# Reshaping a two-helix minibinder against a DUF2262 domain protein

The starting design was a 64-residue minibinder whose two helices lay across the strands of its target, a DUF2262 domain-containing protein from Lachnospiraceae.

Target sequence: MKREELLYICGGKEWHSNDDNICFTGNVYGKEINFDFSGYREEELLSYLGDLLERIINDIERLDKEARGIIKEQHKNEDVDILELSDIIFDKSGCYNMFALGYRVGETQAGELYLLIKFDENLLADSDIVYEVY

Starting binder: VSARGRRFSAAERAEIRAEYRDEVQREGIEFFKRNFPLDRPLTDEEALELGYIEVLRRRRRERQ

In silico complex, binder last:
């Protein structure tokens, strides 16, 4: 797969790369989505993740609903329906299994909070919610 | 990382994940531990979860 084909699938335009990361902003599912590929070189991304990304994009509504369901089940008393998908994240270390969907929660004095739901290569969610602050 | 006046861009977050994740997460966790004092120590995961719940509850109050 070529870079241009990947960007087209993800609705993206601005490719950013450095020593240890590739990222771009795409437009998917009627939303601006930030794609992050930590630890991947461009050749690896295009060779190994292109087909997976296409499957993710084609199934994104189901994945988002499943992720929101996991969050809702574990936070039944909280208004989690206001969270919106903002990020799709890959980390070559495997710290997010195969990839994660990220949800921006909001700003605190410590930084901005995100919830991540991890998925495996078969697009099956892990119920273990990851909380991150930046 | 605390009390910043703006969000990080997607590229900045990617850099943090690659280079500085542990430091930034530690700073945030310690802030939440100070701001959610219980009669027992919080784990790192508990502190982050309480921070998340507090933000959601603040957003709900602000809508009403």
């Amino acid at each position: 797969m070529k870079r241009e084909e990947l960007l087209y699938i993800c609705g993206g335009k601005e490719w950013h790369s450095n020593d240890d990361n590739i990222c771009f902003t795409g437009n998917v599912y009627g939303k601006e989505i930030n794609f992050d590929f930590s630890g991947y070189r461009e050749e690896e991304l295009l060779s190994y993740l292109g087909d997976l990304l296409e499957r993710i994009i084609n199934d994104i509504e189901r994945l988002d609903k499943e992720a929101r369901g996991i969050i809702k089940e574990q936070h039944k008393n909280e208004d989690v329906d206001i969270l919106e998908l903002s990020d799709i994240i890959f980390d070559k270390s495997g710290c997010y299994n195969m990839f994660a969907l990220g949800y921006r929660v909001g700003e605190t004095q410590a930084g901005e909070l995100y919830l991540l739901i991890k998925f495996d290569e078969n697009l099956l969610a892990d119920s273990d919610i990851v909380y991150e602050v930046y | 990382v605390s009390a910043r006046g703006r969000r990080f861009s997607a590229a900045e977050r990617a850099e943090i994940r690659a280079e500085y994740r542990d430091e930034v997460q530690r700073e945030g966790i310690e802030f939440f531990k100070r701001n959610f004092p219980l009669d027992r120590p919080l784990t790192d995961e508990e502190a982050l979860e309480l921070g998340y719940i507090e933000v959601l509850r603040r957003r709900r109050r602000e809508r009403q």

On the first helix, binder R13, R17 and R21 formed salt bridges with acidic target residues, while F31 and F32 rested on the target's T108–L113 stretch. The second helix set Y52, V55 and L56 against a largely hydrophobic patch around target V105, and its final arginines reached target E78, D79 and I82. All structures and binding changes described here were computed, and none was measured in an experiment.

## G28A

Binder G28, in the first helix, only grazed target A110 and V133. With alanine there, computed binding went up. The new methyl group packed against V133, probably filling a small gap, and alanine also suits a helix better than glycine does. This variant became the parent sequence, the best design so far and the basis for further swaps.

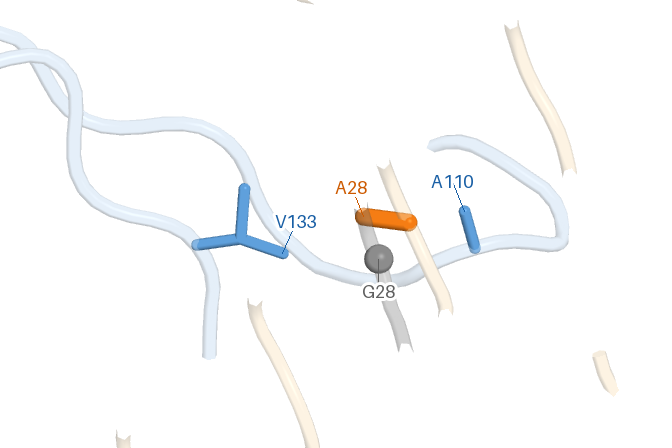
G28A beside target A110 and V133, with the old side chain gray, the new one orange and target residues blue. Only one of the repeated predictions is pictured each time, with dashes for its possible hydrogen bonds; only those that persist from model to model count as bonds in the text.

## R13Y

In the first helix, binder R13 formed a salt bridge with target D87, hydrogen-bonded to Y114 and lay against Y114 and Y134. The swap to tyrosine sent computed binding sharply down, and no reliable pose emerged. Tyrosine could offer a ring for packing but no charge for D87, which likely mattered. The parent sequence kept R13.

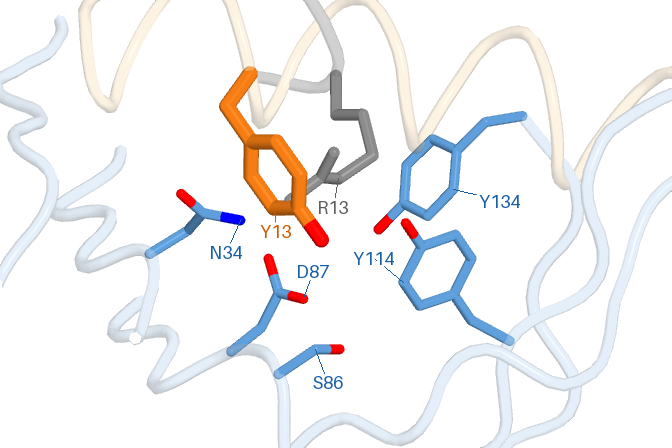
R13Y laid onto the earlier pose, near target D87, Y114 and Y134.

## R59D

Binder R59, late in the second helix, leaned on target I82 and hydrogen-bonded to the backbone of V105. Computed binding went far down with aspartate, and the variant could not be placed with confidence. A short acid would struggle to reach either partner and could not donate that bond. The swap was dropped.

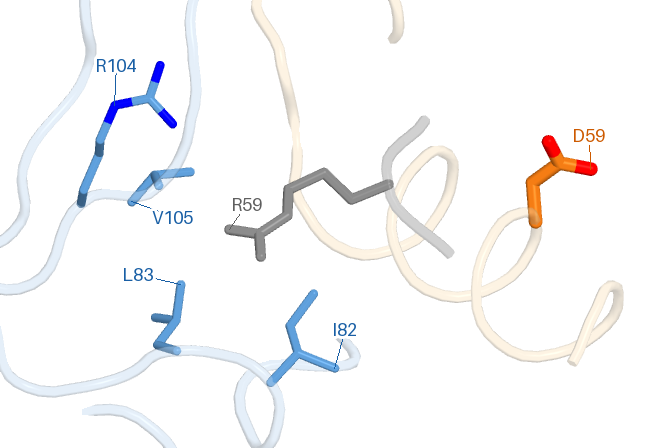
R59D laid onto the earlier pose, near target I82, R104 and V105.

## R17M

From the first helix, binder R17 paired with target D36, hydrogen-bonded to Y134 and packed against I89, Y96 and Y134. Methionine took computed binding steeply down and left the pose uncertain. A long, flexible side chain was evidently not enough without arginine's charged, hydrogen-bonding tip, so R17 stayed.

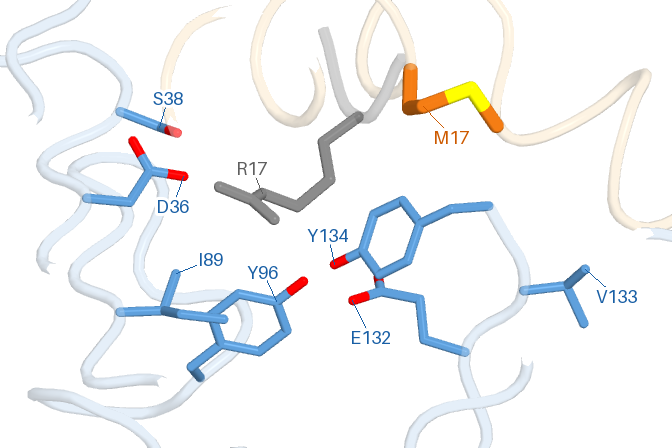
R17M laid onto the earlier pose, among target D36, I89, Y96 and Y134.

## R63Q

Near the binder's C-terminus, R63 made a salt bridge with target D79 and rested on I82. Computed binding went down with glutamine, which merely brushed I82. Binder L56 picked up contact with I82, but that apparently did not repay the lost charge pair. The parent sequence was unchanged.

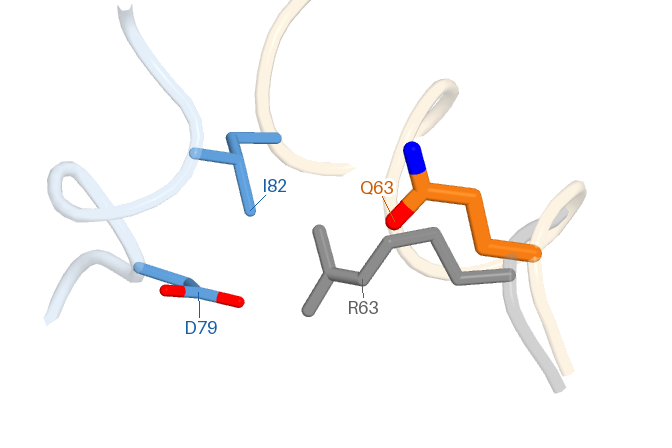
R63Q beside target D79 and I82.

## E49R

Binder E49, in the second helix, made only faint contact with target Y131. When it became arginine, computed binding went up. R49 packed against target H75 and hydrogen-bonded to Y131 and the backbone of Q74. Greater reach and the ability to donate hydrogen bonds probably explained the gain, and the swap joined the parent sequence.

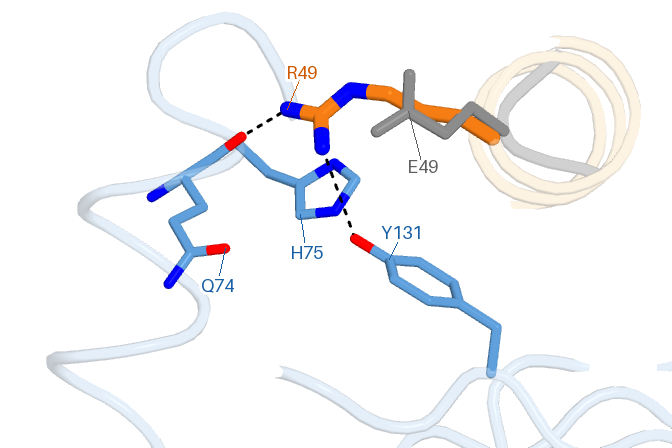
E49R with target Q74, H75 and Y131.

## R4F

In the binder's opening loop, R4 lightly touched target E107 and Q109. Phenylalanine drove computed binding far down. It found no lasting partner, and binder V24 lost its packing on target V133 and Y134. The slight contacts of R4 did not explain so large a change, though its charge may have helped against this acidic target. R4 was retained.

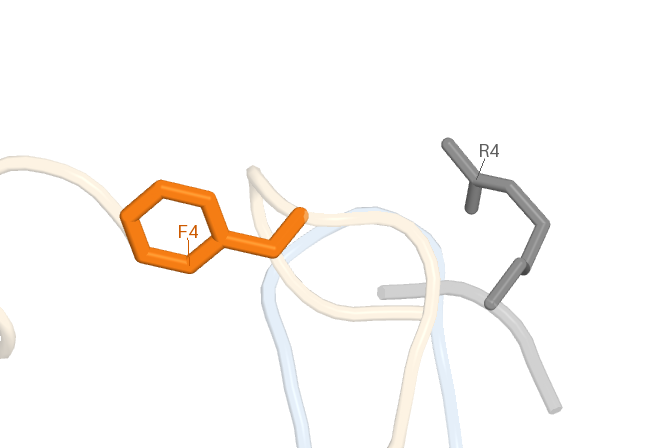
R4F with the old binder laid onto the new pose, and no target residue close enough to be drawn.

## Q25Y

Binder Q25, midway along the first helix, hydrogen-bonded to the backbone of target Y131 and V133. With tyrosine, computed binding went down heavily. Only the bond to Y131 survived, and binder R17 came away from target I89. Glutamine's amide, able to donate and accept at once, probably matched this exposed strand better than a bulky phenol. The variant was set aside.

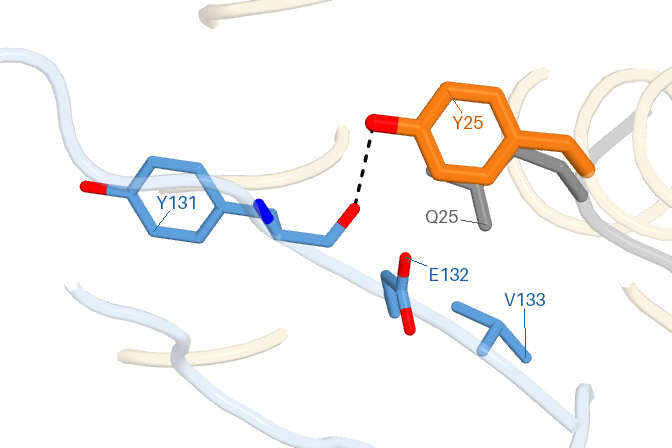
Q25Y along target Y131, E132 and V133.

## R13Y, I16V and R21K

These swaps all fell in the first helix. Binder R13 engaged target D87, Y114 and Y134, and I16 rested on Y134. Binder R21 formed salt bridges with target D91 and E132 and a hydrogen bond with Y96.

Computed binding went down by a wide margin, and the binder settled in a different pose. Y13 now lay on target H75, L113, L115 and Y131, V16 met T108 and A110, and K21 had no consistent partner. R13Y had been damaging alone and may have sufficed, so the other swaps could not be judged. None was kept.

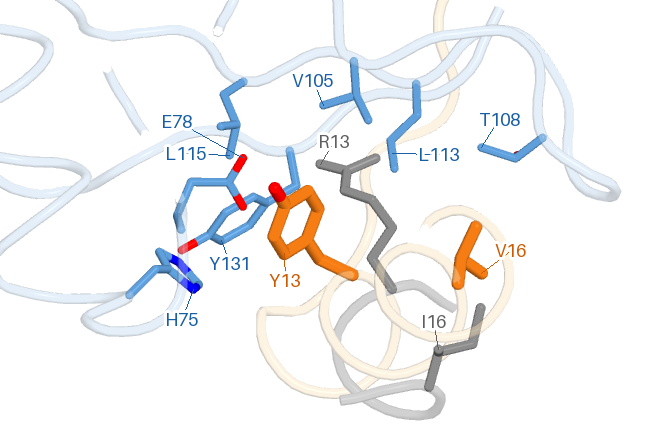
R13Y and I16V with the old binder laid onto the new pose, near target H75, T108, L113, L115 and Y131.

## F31D

Toward the end of the first helix, binder F31 covered target Q109 and A110. Aspartate brought computed binding far down, with no dependable pose. The likely cost was trading a broad nonpolar surface for a small charged group that prefers water. The parent sequence kept F31.

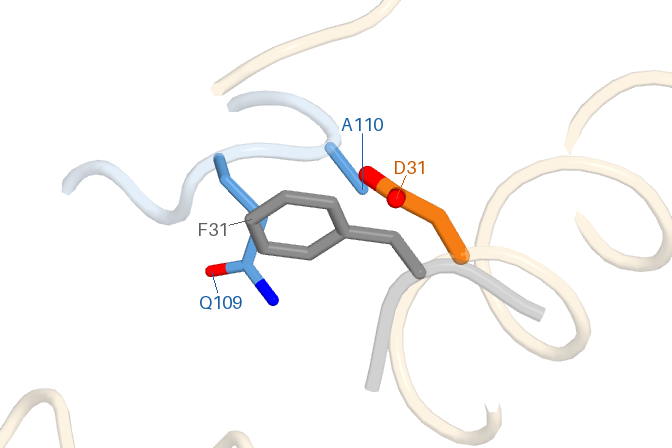
F31D beside target Q109 and A110.

## A14W, R17Y and Y52F

Binder A14 skimmed target N21 and D36, while R17 held D36, I89 and Y134. On the second helix, Y52 packed on target V105, L113, Y114, L115 and Y131 and hydrogen-bonded to the backbone of Y114 and E132.

Together the swaps sent computed binding a long way down. W14 lay against target D36, Y17 kept only Y134, and F52 stayed in its hydrophobic patch without the hydrogen bonds. Losing the D36 salt bridge was a plausible cause, as with R17M, but this variant could not isolate it. All were discarded.

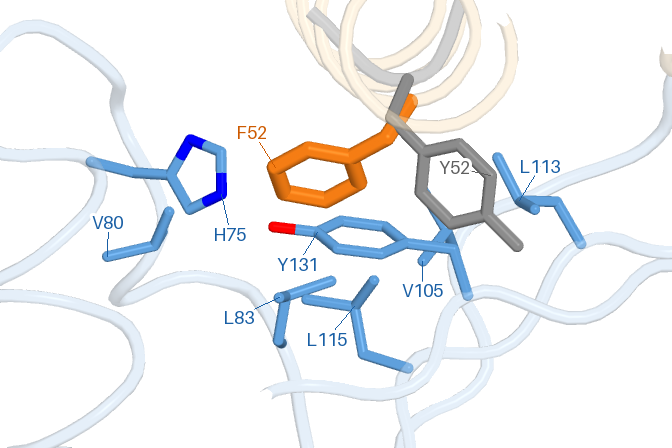
Y52F among target H75, L83, V105, L113, L115 and Y131.

## A18R

Binder A18, in the first helix, had no regular contact with the target. Computed binding went up on the swap to arginine. The longer side chain reached target D20 and formed a salt bridge, apparently putting an idle position to use. R18 entered the parent sequence.

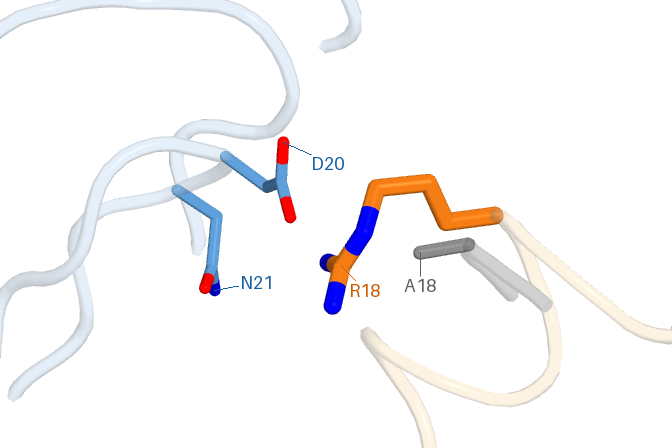
A18R near target D20 and N21.

## A11K, R49S and R57Q

Binder A11, early in the first helix, just reached target C23. In the second helix, R49 hydrogen-bonded to target Q74 and Y131, and R57 paired with E78.

For this combination, computed binding went markedly down. K11 and S49 made only glancing contacts, Q57 made none that lasted, and binder R18 lost its bridge to target D20. The missing polar contacts probably contributed, although no single swap could be blamed. The parent sequence stood.

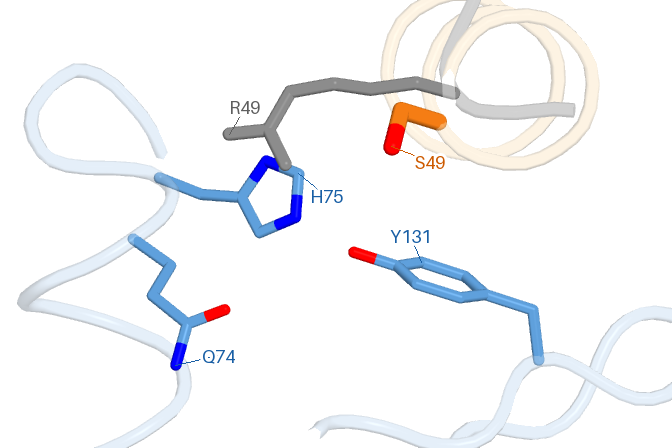
R49S near target Q74, H75 and Y131.

## R49Y

This variant changed only binder R49, which bonded to target Y131 and the Q74 backbone. Tyrosine moved computed binding down. Its ring packed on target H75 but made neither hydrogen bond, suggesting that the site valued arginine's flexible donor group over bulk. R49 remained.

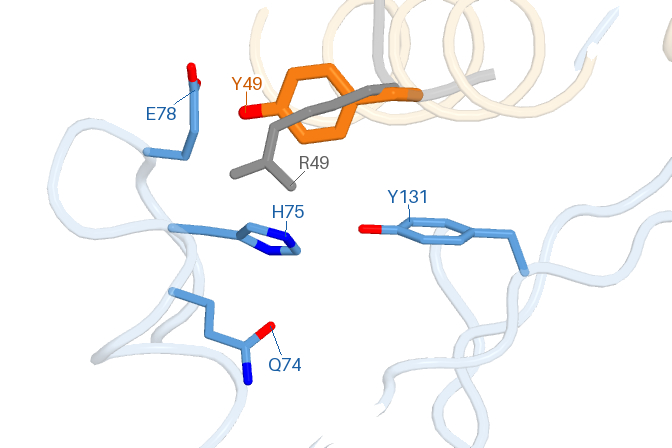
R49Y with target Q74, H75, E78 and Y131.

## L48Q

Binder L48, in the second helix, sat at the fringe of target Y131 and V133. Computed binding went down greatly with glutamine, even though Q48 packed against Y131. Its own contacts did not account for this. Several first-helix contacts disappeared, so leucine may have helped position the binder's helices. The swap was not carried forward.

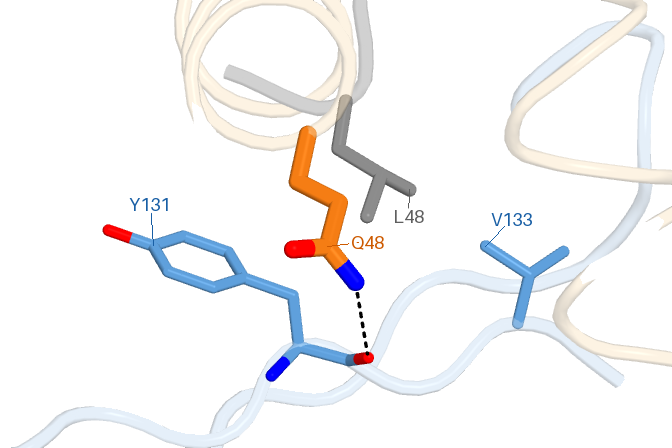
L48Q beside target Y131 and V133.

## A11E, V24Y and Y52V

Binder A11 grazed target C23, and V24 lay on V133 and Y134. Binder Y52 occupied the patch around target V105, L113, L115 and Y131, bonding to the backbone of Y114 and E132.

With all three swaps, computed binding went up. E11 packed on target C23, Y24 on Y134, and V52 on H75, L113 and Y131, while binder L48 closed onto Y131. The hydrogen bonds of Y52 were therefore dispensable in this setting. The contacts did not reveal which swap helped, and all were kept.

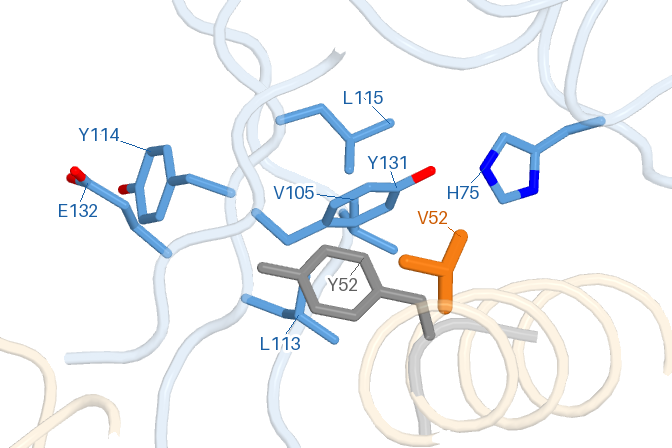
Y52V among target H75, V105, L113, Y114, L115, Y131 and E132.

## The resulting design

That last variant was the best overall, carrying A11E, A18R, V24Y, G28A, E49R and Y52V. Its computed binding was far above that of the starting design, and its interface was predicted with confidence.

Final binder: VSARGRRFSAEERAEIRREYRDEYQREAIEFFKRNFPLDRPLTDEEALRLGVIEVLRRRRRERQ

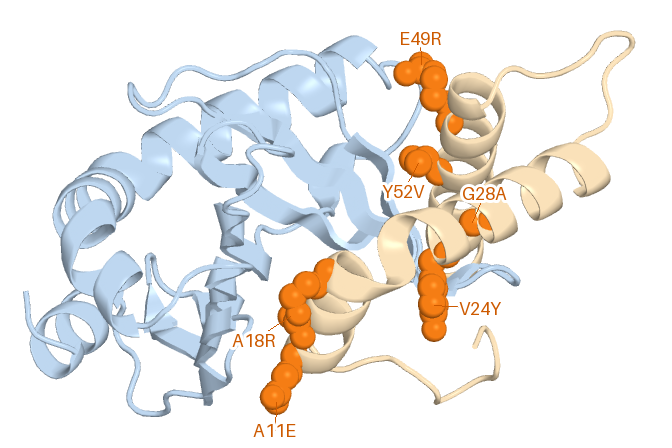
The final complex, with the target pale blue, the binder pale orange and side chains that differ from the start as orange spheres.

## What this target wants from a binder

The predictions favored arginines facing the target's acids, above all binder R13 at D87 and R17 at D36, with support from R63 at D79. Binder R21 and R57 also made salt bridges but were never changed alone. Arginine at 18 helped when introduced, although its bridge to target D20 was absent from the final model.

The models also favored side chains that bonded to the target's backbone: glutamine at binder position 25 and arginine at 49 and 59. For packing, they preferred alanine over glycine at 28, and phenylalanine at 31 and leucine at 48 over the polar replacements tried. Valine at 52 and tyrosine at 24 were supported only together with E11.

The swaps to avoid, by these predictions, were those that put aromatic, neutral or acidic residues in place of well-paired arginines, or polar residues at those nonpolar sites. Light contact was no guarantee that a position was free to change, as binder R4 and L48 showed.